# Substitutions in a nanobody directed at methionyl-tRNA formyltransferase

The target is methionyl-tRNA formyltransferase from Faecalibacterium sp. CAG:82-related_59_9, possibly a single domain of it.

Target sequence: MLDKAMAEFKLSESAAHIHNWVRGMNPWPGAWFMTAGGKKIKVMECRVAPSHGEAPGTVLATKPLTVACGEGAVQLLHVVPEGKKPMDGTSFAAGLRLKTGDSL

Starting nanobody, numbered sequentially rather than by an antibody scheme: QVQLQESGGGLVQPGGSLRLSCAASGSNFSRLAMGWYRQAPGKQREQVATIFAGGITFYADSVKGRFTISRDNAKNTVYLQMNSLKPEDTAVYYCNAAGLLDEDEEYESWGQGTQVTVSS

Modelled complex:
């Protein structure tokens, strides 16, 4: 059995690496990360965006959901939270009531 | 469902090389993650190498630098080039394919295995 743990990434990695990883793990098994709250979030689509040195995981915007990385930021455009159907990142952020400055 | 057929196993001396092949049929090969696993007598089956649809590769620490996984999407075939073989590489090697049915349903398929024996 292929271990889907291999597709995990950390928000402490660079946005460029995360972007390439997400593309490389599609369509299966799908790249995923663990939120601070212990939830697995599969990322189906993301975009590189700038950051200003915020701690990795810091929410920079919610429309679209933008999160700081170790270098740069990623916009999480399309995600699949564990046990849920695919949704856009904005809807995901709304469901978690995320605000700018929160830690994802 | 995909059907997998391994070939290329055999007896080889330490330090030698073998190339394993796994032909896939009845599938959309280019969208599958393909891998090689091995099982030695009395041991659990372990991952050896994986190549994902996007081309990213993974290797077990015990084989890094010696084994190379590759795929040829035009021939629906995955390969494992095994160099600098050691007696501890002796095992039955299995091809594995994993992916999605209709975006939501995961499936996995295994070949029947090919024996690799590294001995003097």
């Amino acid at each position: 059995m292929l271990d889907k743990a291999m597709a995990e990434f950390k928000l402490s990695e660079s946005a460029a690496h995360i972007h390439n990883w997400v593309r490389g793990m599609n369509p299966w098994p799908g790249a995923w990360f663990m939120t601070a709250g212990g939830k697995k979030i599969k990322v189906m689509e993301c975009r590189v965006a700038p950051s200003h040195g915020e701690a990795p995981g810091t929410v920079l915007a919610t429309k679209p959901l933008t999160v700081a990385c170790g270098e740069g930021a990623v916009q999480l455009l399309h995600v699949v939270p564990e046990g849920k159907k695919p949704m856009d990142g904005t809807s995901f952020a709304a469901g978690l009531r995320l605000k700018t400055g929160d830690s994802l | 469902q995909v059907q997998l057929q391994e070939s290329g196993g055999g007896l080889v001396q330490p330090g030698g090389s073998l190339r394993l092949s796994c032909a896939a049929s009845g599938s959309n090969f280019s969208r599958l993650a393909m891998g090689w696993y091995r099982q030695a007598p009395g041991k659990q089956r372990e991952q050896v190498a994986t190549i994902f649809a996007g081309g990213i590769t993974f290797y077990a620490d015990s084989v890094k630098g010696r084994f190379t996984i590759s795929r040829d999407n035009a021939k629906n075939t995955v390969y494992l080039q095994m160099n600098s073989l050691k007696p501890e590489d002796t095992a039955v090697y299995y091809c594995n394919a994993a992916g999605l049915l209709d975006e939501d349903e995961e499936y996995e398929s295994w070949g029947q295995g090919t024996q690799v024996t590294v001995s003097s």

All structures and binding effects described here are computed, not measured.

## 1. A33I

A33I is predicted to impair binding relative to the starting design, which serves as the current lead. In CDR1, A33 rests against the target's W28. The mutant cannot be placed reliably, so its contacts are unknown, but a branched side chain may be too bulky beside that ring.

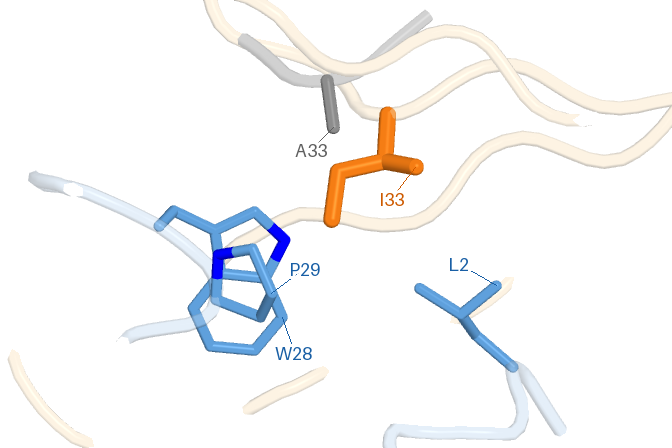
A33I near target L2, W28 and P29, with the old side chain gray, the new one orange and target residues blue. In every panel, a dashed line is a polar contact in that particular model; the text follows the consensus of the predictions, so the two can differ.

## 2. I56V+G99Y+L100D

This mutant is predicted to bind worse, and its position on the target is uncertain. In the lead, I56 of CDR2 covers target W21, G24 and M25, while in CDR3, L100 lies against target W28 and G99 grazes it. Aspartate is a poor substitute for leucine against an aromatic ring, although any of the three substitutions could be responsible.

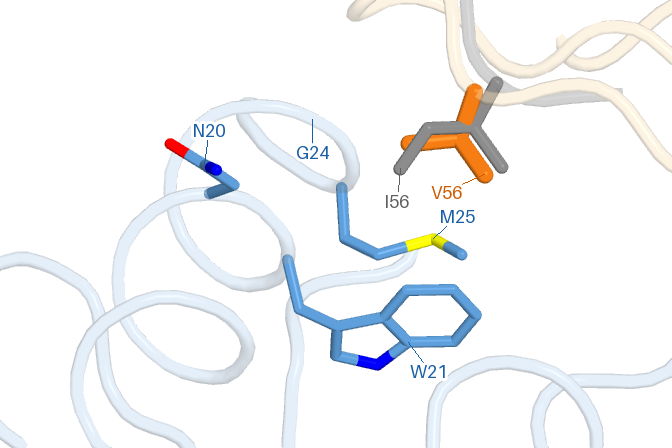
I56V with target N20, W21, G24 and M25.

## 3. E106P

Binding is predicted to weaken with E106P. This CDR3 glutamate forms a salt bridge with target K4, and both hydrogen-bonds to and presses against target W28. No dependable pose emerges for the mutant. Proline can make neither polar interaction and also constrains the backbone, and either effect could explain the decline.

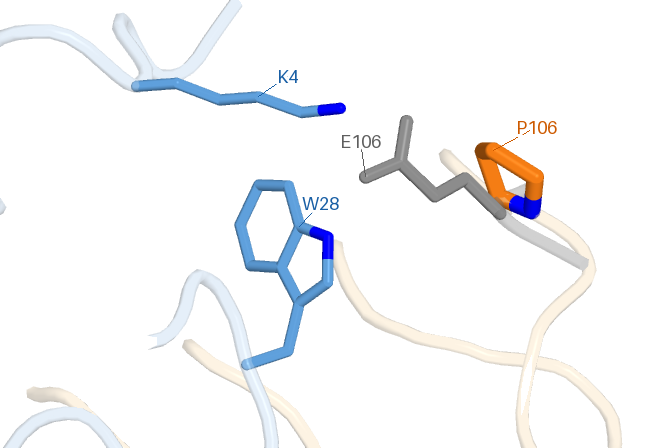
E106P with target K4 and W28.

## 4. G54A

G54A is predicted to leave binding about the same, so the lead stays. In CDR2, G54 only brushes target G24 and N26, whereas alanine settles against G24. Elsewhere, binder R31 loses target P27, T50 moves from target L2 to M6, and E108 reaches L2. There appears to be room for a methyl group, but little net reward.

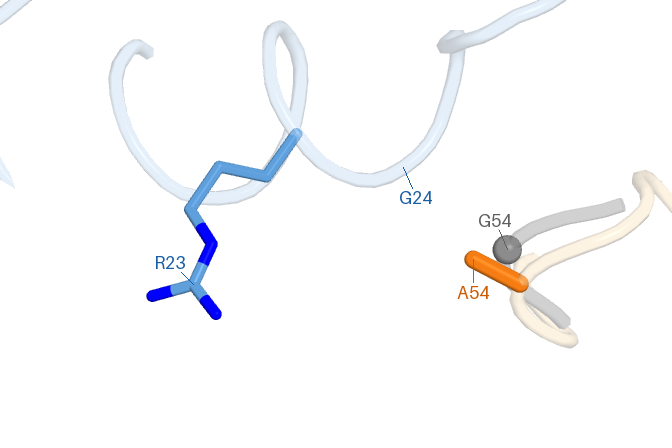
G54A with target R23 and G24.

## 5. T50F+G54Y+E106L

The combination is inferior by the score and yields no trustworthy complex. Two aromatic rings enter CDR2, one replacing the threonine that touches target L2. Leucine at 106 cannot reproduce the polar bonds to target K4 and W28, a plausible cost that cannot be separated from the added bulk.

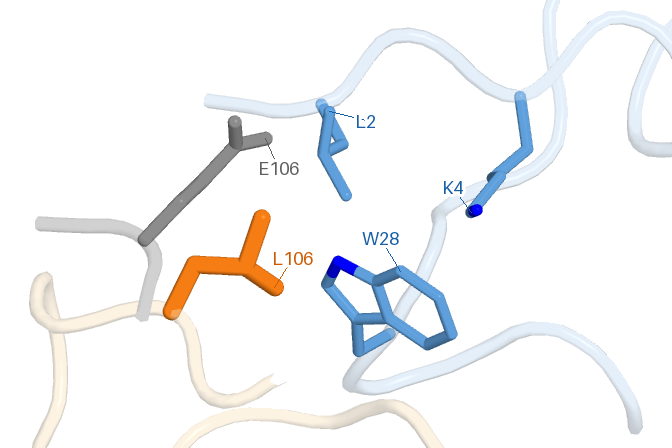
E106L with target L2, K4 and W28.

## 6. G99I+E106D

G99I+E106D is predicted to bind more weakly, with no reliable pose. Aspartate keeps the charge of E106 but is one methylene shorter, and may fall short of target K4 and W28. Alternatively, isoleucine at 99 may crowd W28 or restrict a CDR3 conformation that glycine allows.

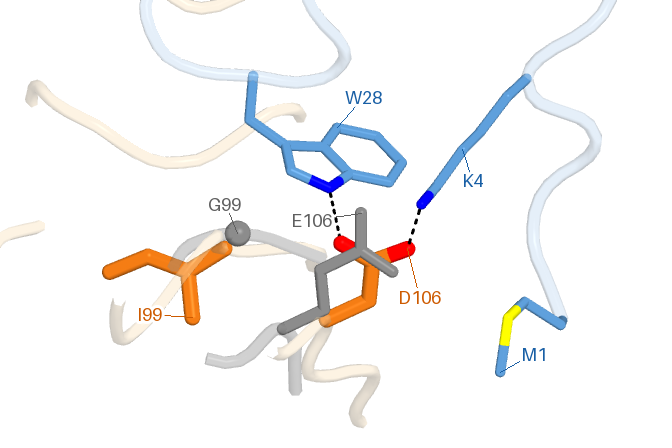
G99I+E106D with target M1, K4 and W28.

## 7. T50I+F52Y+G99I

These substitutions are predicted to impair binding, and the resulting arrangement is unresolved. In the lead, F52 of CDR2 sits among target L2, M6, M25 and P29. Tyrosine would bring a hydroxyl into this nonpolar patch, while the two isoleucines add bulk near target L2 and W28. Their separate effects are unknown.

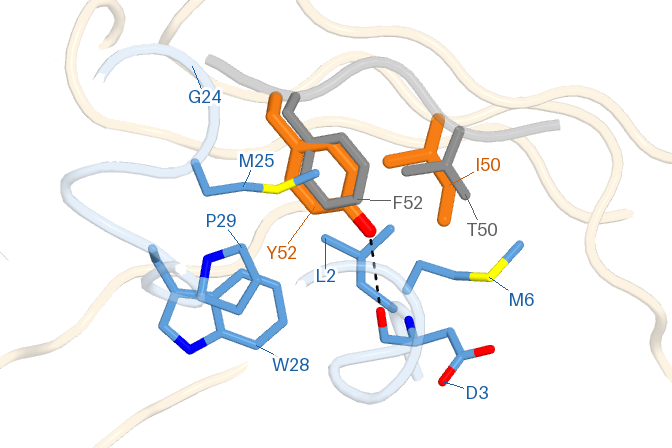
T50I+F52Y with target L2, M6, M25, W28 and P29.

## 8. F52K+I56V

The predicted binding of F52K+I56V is worse, and the model finds no convincing placement. Lysine replaces an aromatic ring with a charge that is probably costly to bury between target M6 and M25. Valine also shortens the side chain facing target W21, so neither substitution is tested alone.

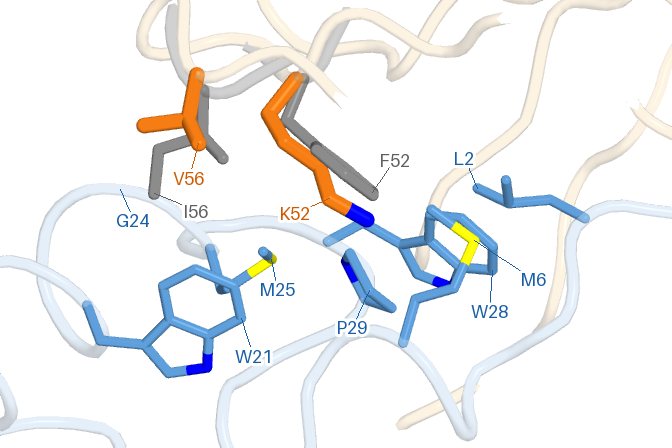
F52K+I56V laid onto the lead's pose, with target L2, M6, W21, G24, M25 and P29.

## 9. R31L+F52I+I56L

This mutant is also predicted to bind worse and lacks a well-defined pose. It alters the CDR1 arginine that touches target P27 and both CDR2 residues lying on target M25. All the replacements are hydrophobic, suggesting that hydrophobicity alone is insufficient and that shape, perhaps the flat ring at 52, matters.

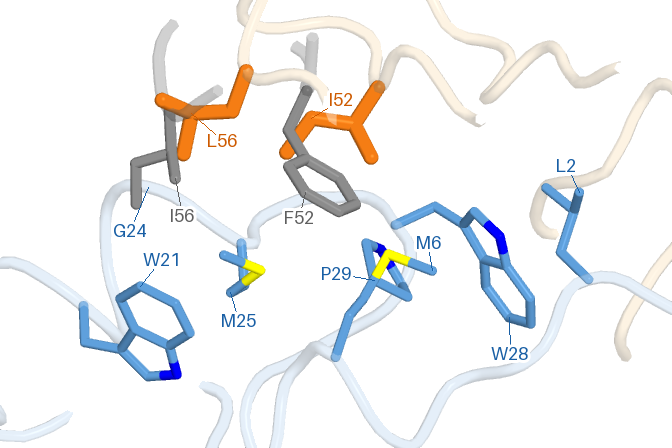
F52I+I56L with target L2, M6, W21, G24, M25 and P29.

## 10. G54S

G54S is predicted to improve binding and becomes the current lead. Serine rests against target G24, as alanine does, but also hydrogen-bonds to its backbone. Because alanine brings no gain, the hydroxyl is the likely source of the benefit. Binder L100 additionally reaches target P27, and E106 and E108 reach L2, while R31 and T50 lose P27 and L2, respectively.

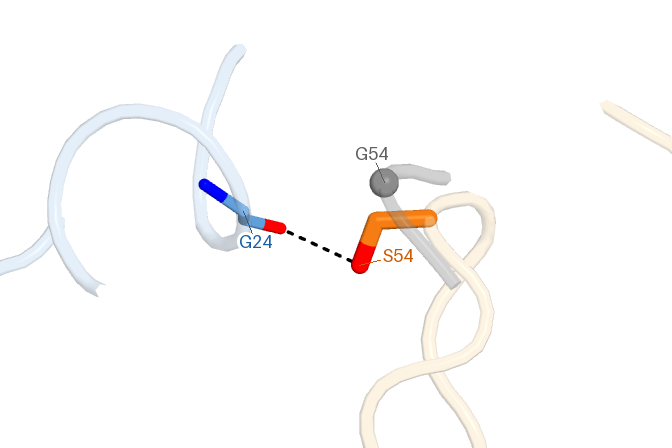
G54S with target G24.

## 11. I56E+G99P

Predicted binding is far worse for I56E+G99P, which cannot be positioned with confidence. Glutamate puts a charge where isoleucine covers the largely nonpolar surface of target W21, G24 and M25. Proline replaces a flexible glycine near target W28 and may distort CDR3. Either could be damaging.

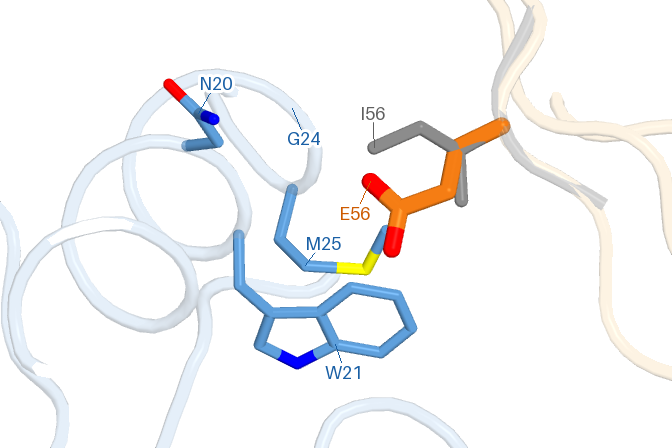
I56E laid onto the lead's pose, with target N20, W21, G24 and M25.

## 12. F52W+I56V+F58K

This mutant is predicted to bind more tightly, and all three substitutions are carried forward. Tryptophan at 52 retains target M6 and M25 and exchanges P29 for W21. V56 keeps the contacts of isoleucine, and K58 still lies against target M6, presumably through its aliphatic stem. Framework Y37 packs against target L2, although binder A33, L100 and E106 lose contacts with W28, P27 and L2, respectively.

The larger ring reaching W21 is an attractive explanation, but it is not isolated. Valine at 56, present in two inferior mutants, is evidently acceptable in this setting.

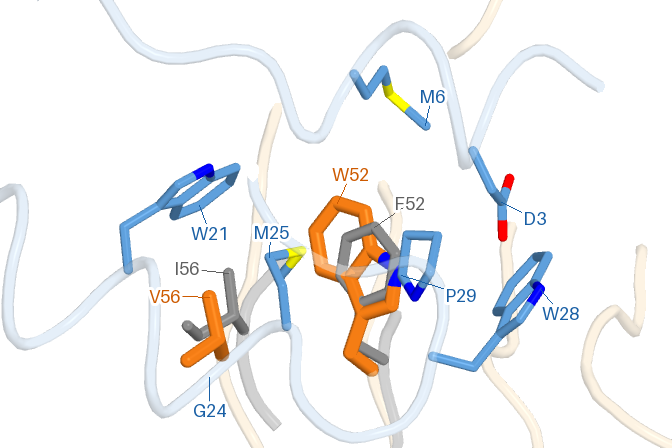
F52W+I56V with target M6, W21, G24, M25 and P29.

## 13. L100K+Y107F

L100K+Y107F is predicted to bind about as well as the lead and is not retained. Lysine lies against target W28 as leucine does, suggesting that an aliphatic stem suffices. Position 107 of CDR3 scarcely meets target M1 with either ring. Binder E106 gains packing against W28, while E108 loses it against M1.

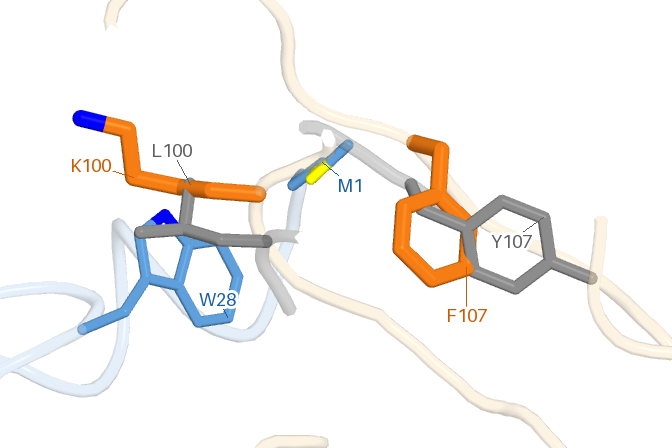
L100K+Y107F with target M1 and W28.

## 14. T50F+W52F

This pair is predicted to impair binding severely. Phenylalanine at 52 gives up target W21 and returns to P29, while F50 touches target M6 just as threonine does. Framework Y37 and Q47 lose their packing on target L2 and M6, although A33 gains W28 and E108 gains L2. The ring at 50 may disturb the neighbouring framework contacts, and the smaller ring at 52 may add to the loss.

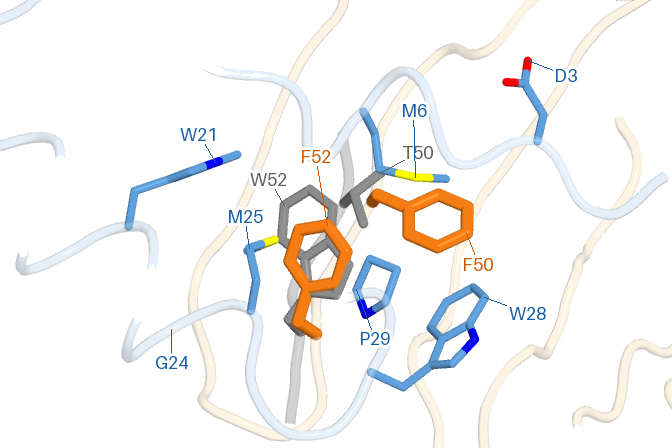
T50F+W52F with target M6, W21, M25 and P29.

## 15. A53R+S54Y

A53R+S54Y is superior by the score and becomes the current lead. A53 of CDR2 has no consistent target contact, whereas arginine extends along target G24 and P27 and hydrogen-bonds to the backbone of N26. Y54 gives up serine's bond to G24 and lies against target R23.

The pose shifts: binder A33 and T50 gain target M1, and A33 regains W28, while Y37, T50 and V56 lose L2, M6 and M25, respectively. Arginine may take over the backbone anchoring from serine, though the two contributions cannot be separated. Tyrosine at 54 also appears in mutant 5, so its value may depend on its neighbours.

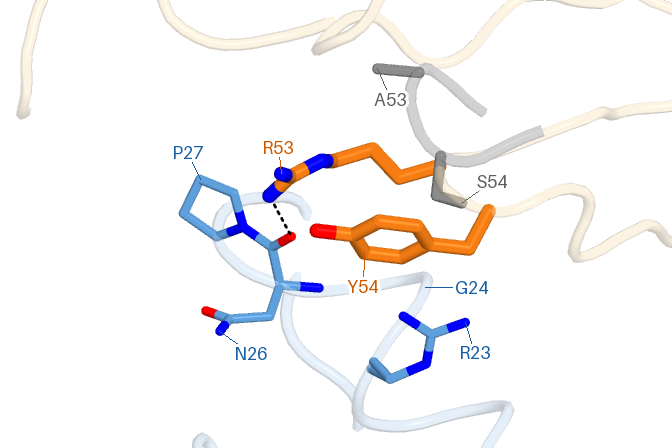
A53R+S54Y with target R23, G24, N26 and P27.

## 16. W52F+L100R+Y107F

This mutant is predicted to bind worse than the lead. F52 again trades target W21 for P29. R100 still rests on target W28, but brings its positive charge near target K4 and K42, where repulsion is plausible. Position 107 remains peripheral, now grazing target L2. Binder A33, T50 and N96 lose target M1, while E108 gains it. Both reversions of W52 accompany a decline, which supports tryptophan without isolating its effect.

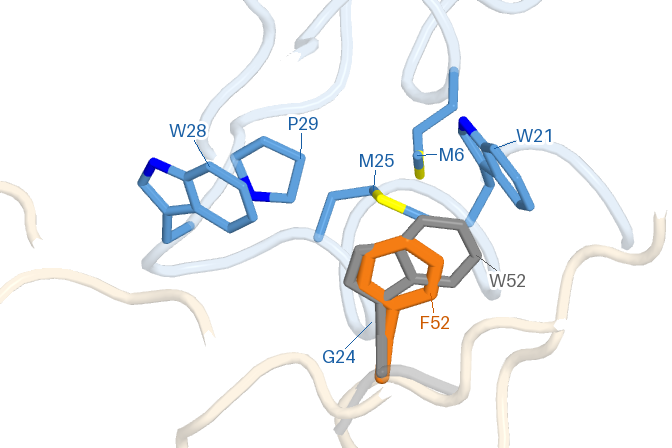
W52F with target M6, W21, M25 and P29.

## What the target wants from a binder

The best design is mutant 15, which carries F52W+A53R+G54Y+I56V+F58K relative to the start. It is predicted to bind far better than the starting nanobody, and its interface is modelled with confidence.

Final sequence: QVQLQESGGGLVQPGGSLRLSCAASGSNFSRLAMGWYRQAPGKQREQVATIWRYGVTKYADSVKGRFTISRDNAKNTVYLQMNSLKPEDTAVYYCNAAGLLDEDEEYESWGQGTQVTVSS

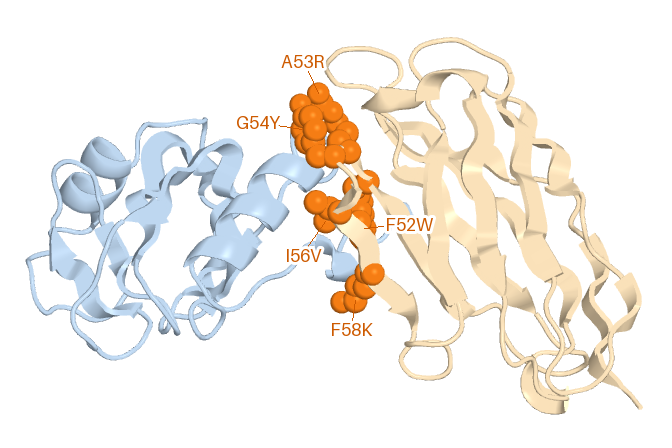
The final complex, with the target pale blue, the binder pale orange and the side chains that differ from the start as orange spheres.

The predictions favor a CDR2 that covers the target's helical residues M6, W21, G24 and M25. This means a large aromatic at 52, preferably tryptophan, a branched nonpolar residue at 56, and a side chain at 58 with enough hydrocarbon to lie on M6. They also favor a hydrogen bond to the target backbone around G24 to N26, supplied by S54 or by R53, the latter paired with Y54 against target R23.

Around the target's W28 and N-terminal loop, the favored designs keep small residues at binder positions 33, 98 and 99, and an aliphatic stretch at 100. They retain E106 for its bonds to target K4 and W28, and the best uses E108 to hydrogen-bond to the backbone of M1 and L2.

The predictions argue against added bulk at 33 and against replacing E106. Less certainly, since these substitutions occur only in combinations, they disfavor larger residues at 50 or 99, charges at 52 or 56, and aspartate or arginine at 100.